# Side-chain swaps in a nanobody against a thioredoxin family protein

The target was a thioredoxin family protein from Betaproteobacteria.

Target sequence: MTINKIAQGLHRLLLASLLVLGLAQAALAEPARAYTDAAFKAAMAEGKAVLVEVHADWCPACKKQAPLLDALSQEAPYTTIVRFRVDFDQPGTALKTLKVNSQASLLLFKGNKEIARSAFDLDPRSIRTMLAKAG

Starting nanobody (numbered sequentially, like the target): EVQLVESGGGLVQPGGSLRLSCVGSGRIESLESVGWYRQAPGQEPEFLARIMSDGETYYADSVKGRFTISRDLAKSTVYLQMDYLKPEDTAVYYCNARYFNSPDGAWGQGTQVTVSS

Predicted complex (target, then binder):
């Protein structure tokens, strides 16, 4: 086997490796959308799992919780969960509709019903366990 | 549970000013934050302003430039200075405290502000 044939083989292996690495890019979950009753009801009617996050900009627990949710949402089982964010200080009807009285609350829905909720959960293992109930 | 008492409400003409006080029963720097809300008849409470334990402040867009939140730690008091008042500012004004790492909070009883010619 000539040196040129070995170099061609290595070139094809490098190109194939680059192609595989490019194809292995993980899909990113969408960020949480602003909550509206209409969008929430539409997602529920489509049979999707839905996470509602109650957030306030001044809230230290919310600031810690948000990046945990973003990171967990990138895990493959959870990338299809539709995420909504409620502004605790300008919630419209959301807090009454959802019966929530605290920032840093998480509510999980599937099958047209609420299947879990928590307040001030900042433990990624606990949040993962809750999200797993949707799937 | 912290007790909060609002005062300083009253009747004022459009363009006037009022300063509301919220006196806490304990040290307000031990609270995560103290904020002001208002509620007009038949409406949901509206967030106005909040001061954090470290002194950082937050304002609703509807009141920026007209309302100022401040505090006096020695008096265990949070203030809302309201300038250039309009008839639409007519409401009951409430202060609210939030505790560290807790869903719990406390509300005061409210003080009426009426802006009328």
């Amino acid at each position: 086997m000539t040196i040129n044939k070995i170099a061609q083989g290595l070139h094809r292996l490098l190109l194939a490796s680059l192609l595989v690495l490019g194809l292995a890019q993980a899909a990113l979950a969408e960020p949480a959308r602003a909550y509206t009753d209409a969008a929430f009801k539409a997602a529920m009617a489509e049979g999707k799992a839905v996470l509602v996050e109650v957030h306030a900009d001044w809230c230290p627990a919310c600031k810690k919780q948000a990046p945990l949710l973003d990171a967990l949402s990138q895990e493959a089982p959870y990338t299809t969960i539709v995420r909504f964010r409620v502004d605790f200080d300008q919630p419209g009807t959301a807090l009454k509709t959802l019966k929530v009285n605290s920032q840093a609350s998480l509510l999980l829905f599937k099958g047209n019903k609420e299947i879990a909720r928590s307040a001030f959960d900042l433990d990624p293992r606990s949040i993962r366990t809750m999200l797993a109930k949707a799937g | 549970e912290v007790q909060l008492v609002e005062s300083g409400g009253g009747l004022v003409q459009p363009g006037g000013s009022l300063r509301l006080s919220c006196v806490g029963s304990g040290r307000i720097e031990s609270l995560e934050s103290v904020g002001w809300y208002r509620q007009a008849p038949g409406q949901e409470p509206e967030f106005l302003a909040r001061i954090m334990s470290d002194g950082e402040t937050y304002y609703a867009d509807s009141v920026k430039g007209r309302f100022t939140i401040s505090r006096d730690l020695a008096k265990s008091t949070v203030y809302l200075q309201m300038d250039y008042l309009k008839p639409e500012d007519t409401a009951v004004y409430y202060c609210n405290a939030r505790y560290f790492n807790s869903p719990d909070g406390a509300w005061g009883q409210g003080t009426q502000v009426t802006v009328s010619s």

Every structure and binding outcome here was predicted by computation, and none was measured in the laboratory.

## R50→P

The swap R50→P, in the binder's CDR2, greatly reduced predicted binding. Arginine had lain against the target's W58, and the mutant had no reliable docked position. Proline cannot reach as far and also constrains the backbone, so either effect could have contributed. The starting design remained the parent sequence.

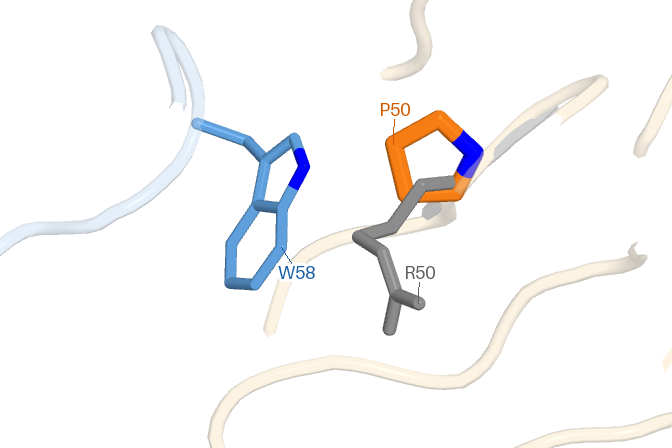
R50→P overlaid on the parent's pose near target W58, with the old side chain gray, the new one orange and the target blue. These views use one predicted model apiece and draw its polar contacts as dashes; a bond that most other predictions lack is treated as absent in the text.

## E56→G

With E56→G in CDR2, predicted binding was essentially unchanged. Neither residue made a steady contact with the target. Elsewhere, the salt bridge from binder E44 to target K96 disappeared at no evident cost. The swap was not kept.

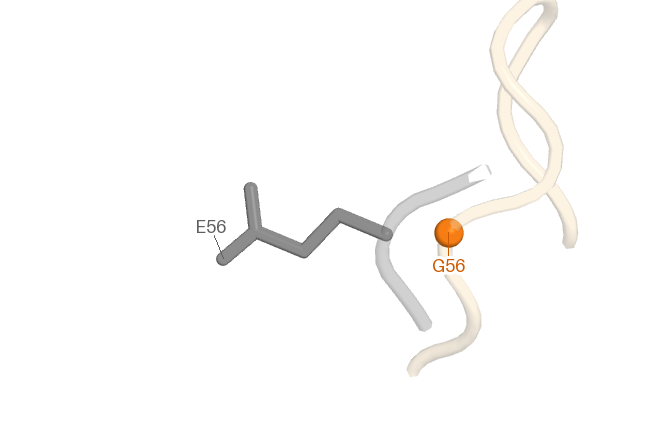
E56→G, with no target residue close enough to draw.

## R50→K

The calculation strongly disfavored R50→K in CDR2. Lysine preserved the positive charge, yet no convincing complex formed. Arginine ends in a flat guanidinium group that can stack on an aromatic ring such as target W58, and lysine's small amino group was probably a poor substitute.

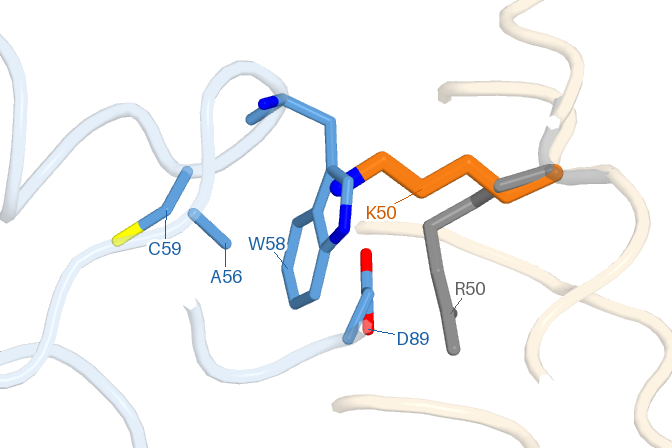
R50→K overlaid on the parent's pose, with target A56, W58, C59 and D89.

## R98→G

Predicted binding fell sharply with R98→G in CDR3. This arginine had rested against target W58 and hydrogen-bonded to target Q103. Glycine has no side chain for either job and makes a loop more flexible, which may explain why the binder could no longer be placed with confidence.

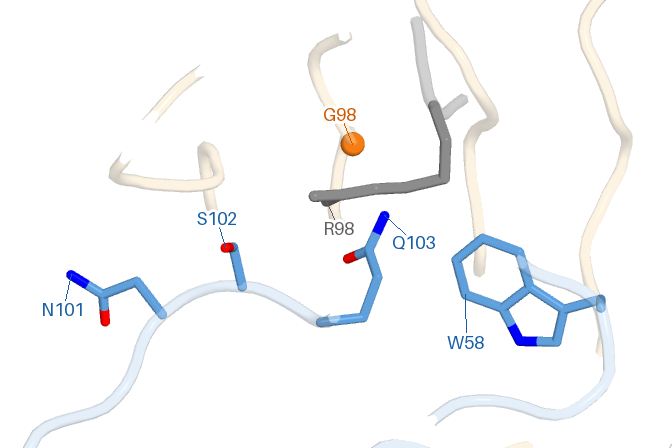
R98→G beside target W58, N101, S102 and Q103.

## R50→W

R50→W, in CDR2, was heavily disfavored by the calculation. Tryptophan could in principle stack on target W58 as arginine had, but the mutant found no dependable binding mode. Its rigid, uncharged rings may have fitted poorly in a space that also bordered the target's acidic D89.

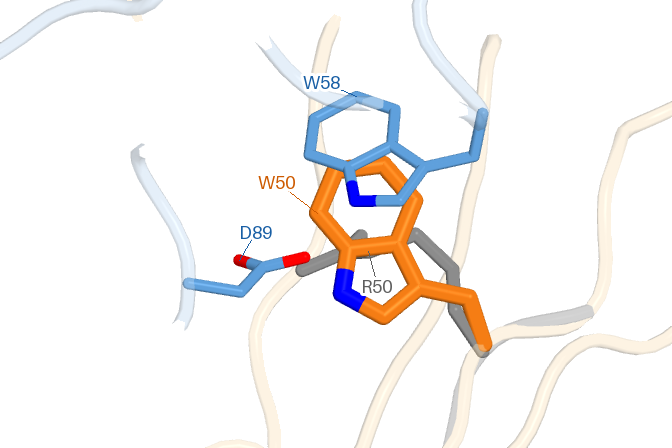
R50→W overlaid on the parent's pose, with target W58 and D89.

## R50→F

Putting phenylalanine at the same position, R50→F, reduced predicted binding by a wide margin. A smaller ring did not replace arginine's contact with target W58 either, and the docking was uncertain. The position seemed to need arginine's combination of reach, flatness and charge.

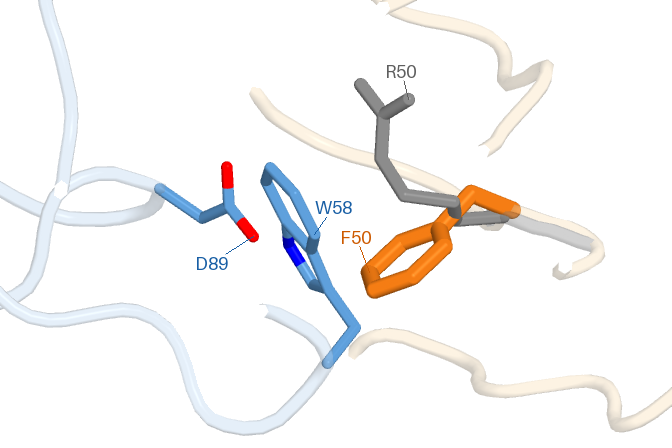
R50→F overlaid on the parent's pose, with target W58 and D89.

## P103→D

The CDR3 swap P103→D left predicted binding much reduced. Proline had sat against the ring of target F120, whereas the mutant had no trustworthy pose. Aspartate holds its charge close to the backbone, which may have been awkward beside that nonpolar surface.

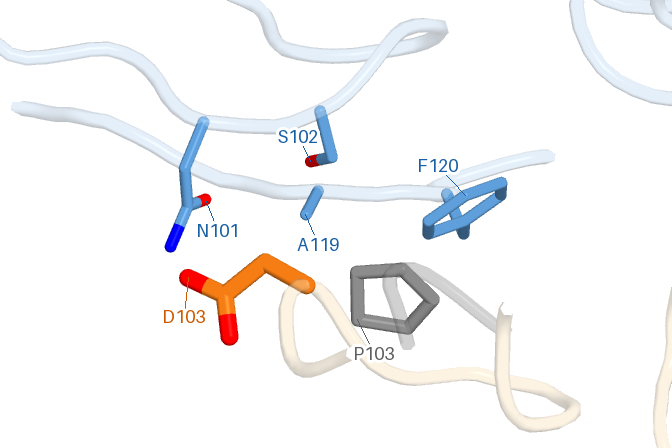
P103→D beside target N101, S102, A119 and F120.

## P103→E

Predicted binding stayed about the same with P103→E in CDR3. Glutamate traded proline's contact with target F120 for contacts with target S102 and A119. The binder also lost the E44 salt bridge to target K96 and the R98 hydrogen bond to target Q103.

Negative charge alone therefore could not explain the aspartate result. Glutamate's extra methylene may have let it pack while holding its charge farther out. The parent sequence kept proline.

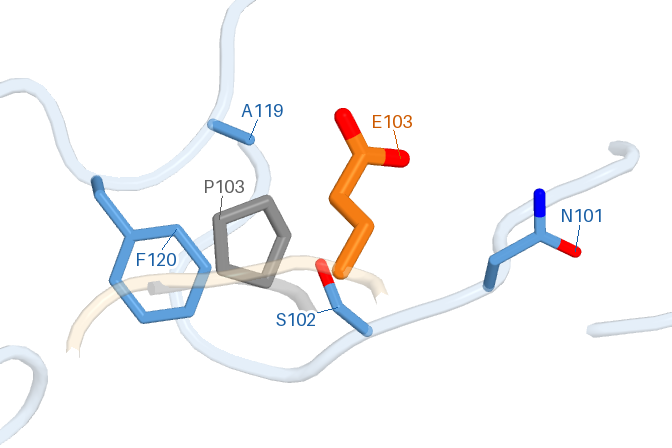
P103→E beside target N101, S102, A119 and F120.

## E32→R

In CDR1, E32→R was strongly disfavored by the calculation. Glutamate had packed against target P60, and with arginine there was no well-defined complex. The swap added bulk and reversed the charge at an interface already holding binder R50 and R98, so crowding and repulsion were both plausible causes.

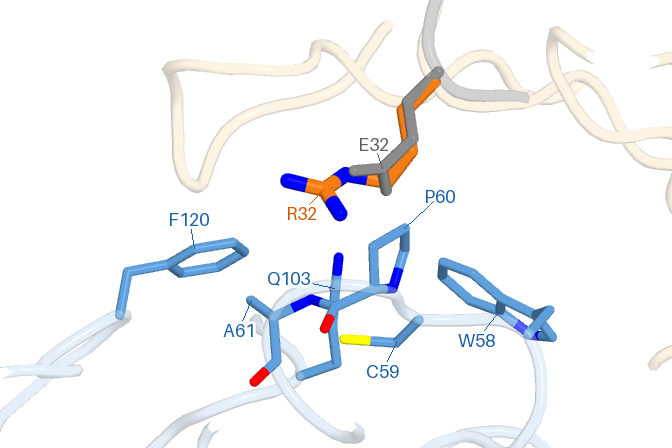
E32→R overlaid on the parent's pose, with target W58, C59, P60, A61, Q103 and F120.

## M52→F

A large reduction in predicted binding followed M52→F in CDR2. Methionine had touched both W58 and P60 of the target, while the mutant could not be docked reliably. Both side chains are hydrophobic, which suggested that the trouble lay in the ring's width and stiffness.

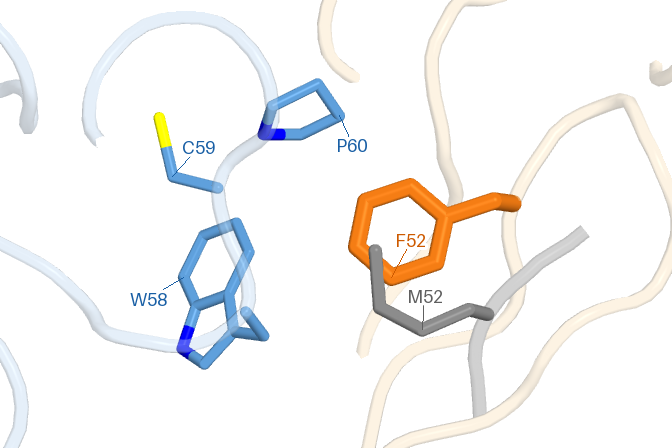
M52→F beside target W58, C59 and P60.

## E32→R and S102→N

Together, E32→R in CDR1 and S102→N in CDR3 greatly reduced predicted binding. In the parent sequence, E32 had met target P60, while binder S102 only grazed target Q103 and F120. The double mutant had no credible pose. Since E32→R had done the same alone, the result said little about asparagine.

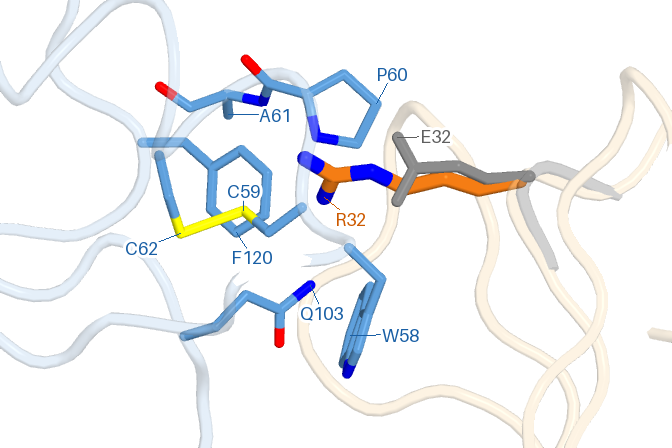
E32→R in the double mutant, overlaid on the parent's pose with target W58, C59, P60, A61, C62, Q103 and F120.

## E32→F and S102→I

The calculation firmly disfavored the pairing of E32→F in CDR1 with S102→I in CDR3. Two polar residues, one against target P60 and one brushing target Q103 and F120, became larger and hydrophobic, and the binder's placement became uncertain. Crowding at position 32 would fit the arginine result, but neither swap was tested alone.

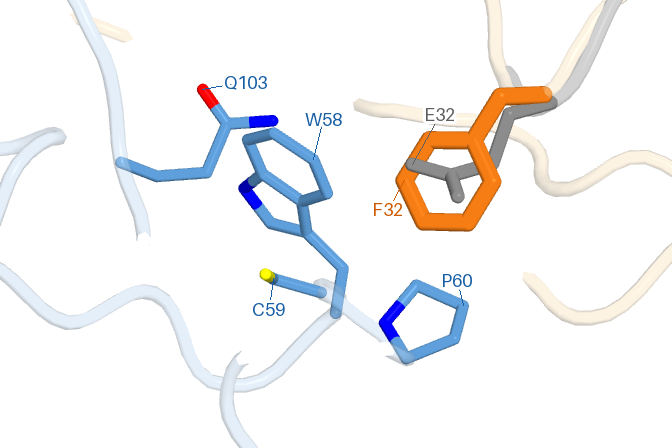
E32→F in the double mutant, overlaid on the parent's pose with target W58, C59, P60 and Q103.

## G105→N

G105→N, in CDR3, improved predicted binding. Neither glycine nor asparagine touched the target steadily, and the changes appeared elsewhere. Binder R50 gained a salt bridge to target D89, binder R98 came to rest on target F88, and binder M52 lost contact with target P60.

Asparagine allows fewer backbone conformations than glycine, so it may have steadied the loop and shifted how the binder sat. This mutant became the parent sequence.

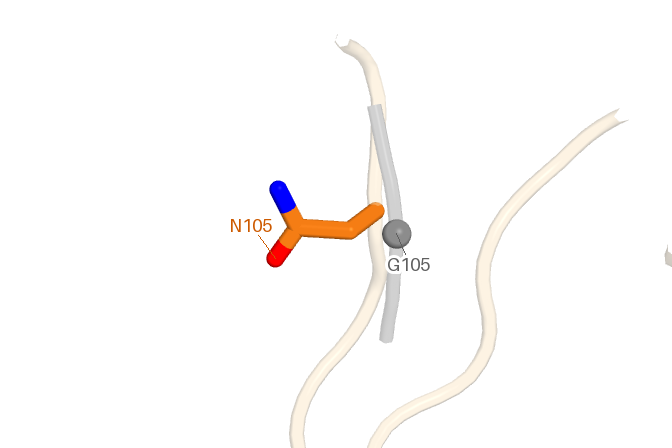
G105→N, with no target residue within drawing distance.

## R50→F with N105 in place

Repeated on the new parent sequence, the CDR2 swap R50→F again reduced predicted binding severely. Arginine now both packed on target W58 and paired with target D89. Phenylalanine could not form that salt bridge, and no reliable complex emerged, reinforcing the inference that charge and shape mattered together. R50 stayed.

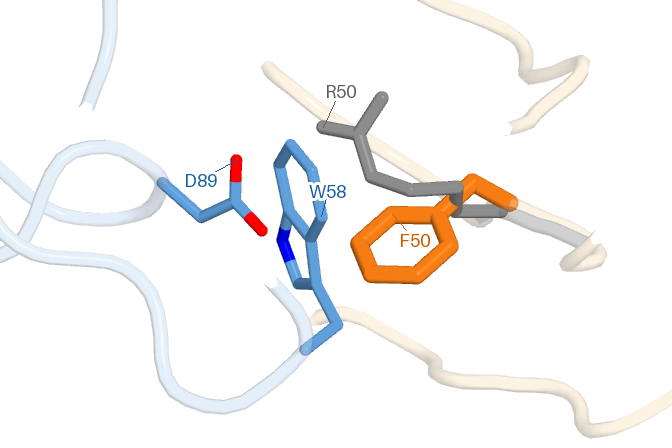
R50→F overlaid on the pose of the N105 parent, with target W58 and D89.

## S30→R and S53→Y

The combination of S30→R in CDR1 and S53→Y in CDR2 was favored by the calculation. Neither position had a steady target contact before or after, so the contacts did not explain the gain, and neither swap could be credited alone. Both were carried into the parent sequence.

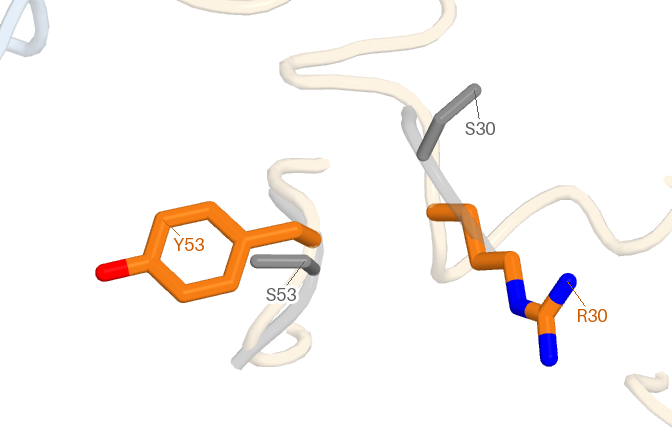
S30→R and S53→Y, with no target residue near enough to show.

## M52→I

Predicted binding improved with M52→I in CDR2. Isoleucine kept methionine's contact with target W58. Around it, binder E32 gained a contact with W58, and the recently introduced Y53 settled against target P60.

Isoleucine is hydrophobic but shorter than methionine and less bulky than phenylalanine, so it may have let its neighbors approach the target more closely. The swap joined the parent sequence.

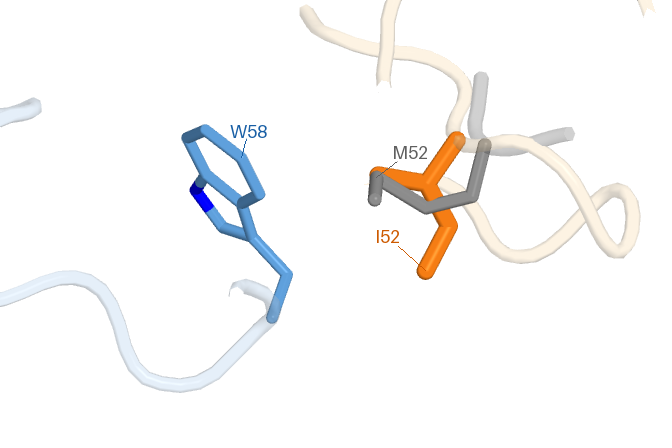
M52→I beside target W58.

## S102→N

On its own, the CDR3 swap S102→N left predicted binding effectively unchanged. The binder's serine had lightly touched the target's S102 and F120, and asparagine grazed only F120. This peripheral position apparently accepted either small polar residue, consistent with E32→R having driven the earlier double mutant's result. Serine was retained.

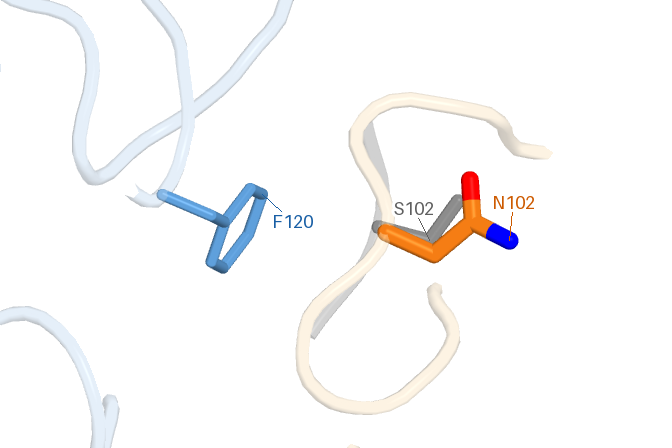
Binder S102→N beside target F120.

## V34→I

The calculation neither favored nor disfavored V34→I in CDR1. Neither residue made steady contact with the target, and adding one carbon to a branched hydrophobic side chain probably disturbed little. The swap was not carried forward.

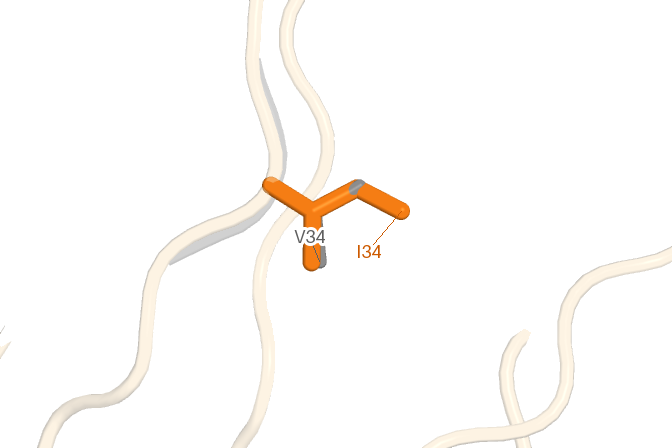
V34→I, with no target residue close enough to draw.

## The resulting design

The best design was the M52→I mutant, which also carried G105→N, S30→R and S53→Y. Its predicted binding was greatly improved over the start, although the modelled interface was only moderately confident.

Final sequence: EVQLVESGGGLVQPGGSLRLSCVGSGRIERLESVGWYRQAPGQEPEFLARIIYDGETYYADSVKGRFTISRDLAKSTVYLQMDYLKPEDTAVYYCNARYFNSPDNAWGQGTQVTVSS

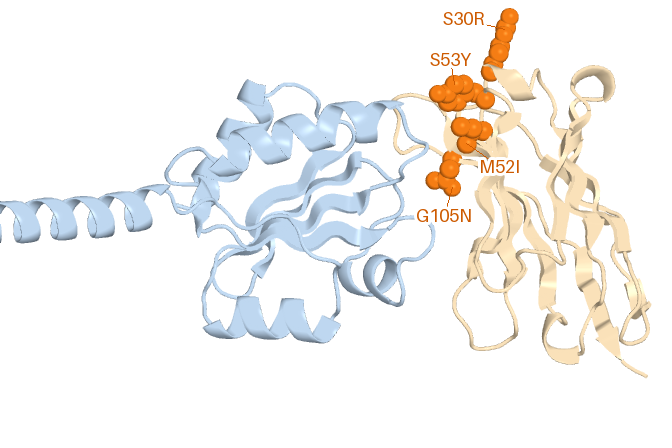
The whole final complex, with the target pale blue, the binder pale orange and side chains that differ from the start as orange spheres.

## What this target wants from a binder

The predictions favored a binder that surrounded the target's W58. In the final model, binder E32, R50, I52 and Y58 all packed against it. Position 50 called for arginine, which also formed a salt bridge with target D89, and position 52 did best with compact, hydrophobic isoleucine. Glutamate suited position 32, where it also touched target C59 and P60 and hydrogen-bonded to target Q103. Binder Y53 added an aromatic contact with P60.

In CDR3, the modelled interface relied on the long, hydrogen-bonding side chain of R98, which lay on target F88 and bonded to target Q103 and the backbone of N101. Binder P103 covered target A119 and F120, though glutamate was tolerated in its place. From the framework, F47 packed on target D89 and E44 paired with target K96, a salt bridge that two mutants lost without a clear penalty. Positions without steady contacts mattered too, as the calculation favored N105 and the R30 and Y53 pair before that tyrosine touched the target.

The predictions argued against proline, lysine or aromatic rings at binder position 50, glycine at 98, phenylalanine at 52, aspartate at 103, arginine at 32, and the combination of F32 with I102. Overall, they favored keeping E32, R50 and R98 and refining the fit around them.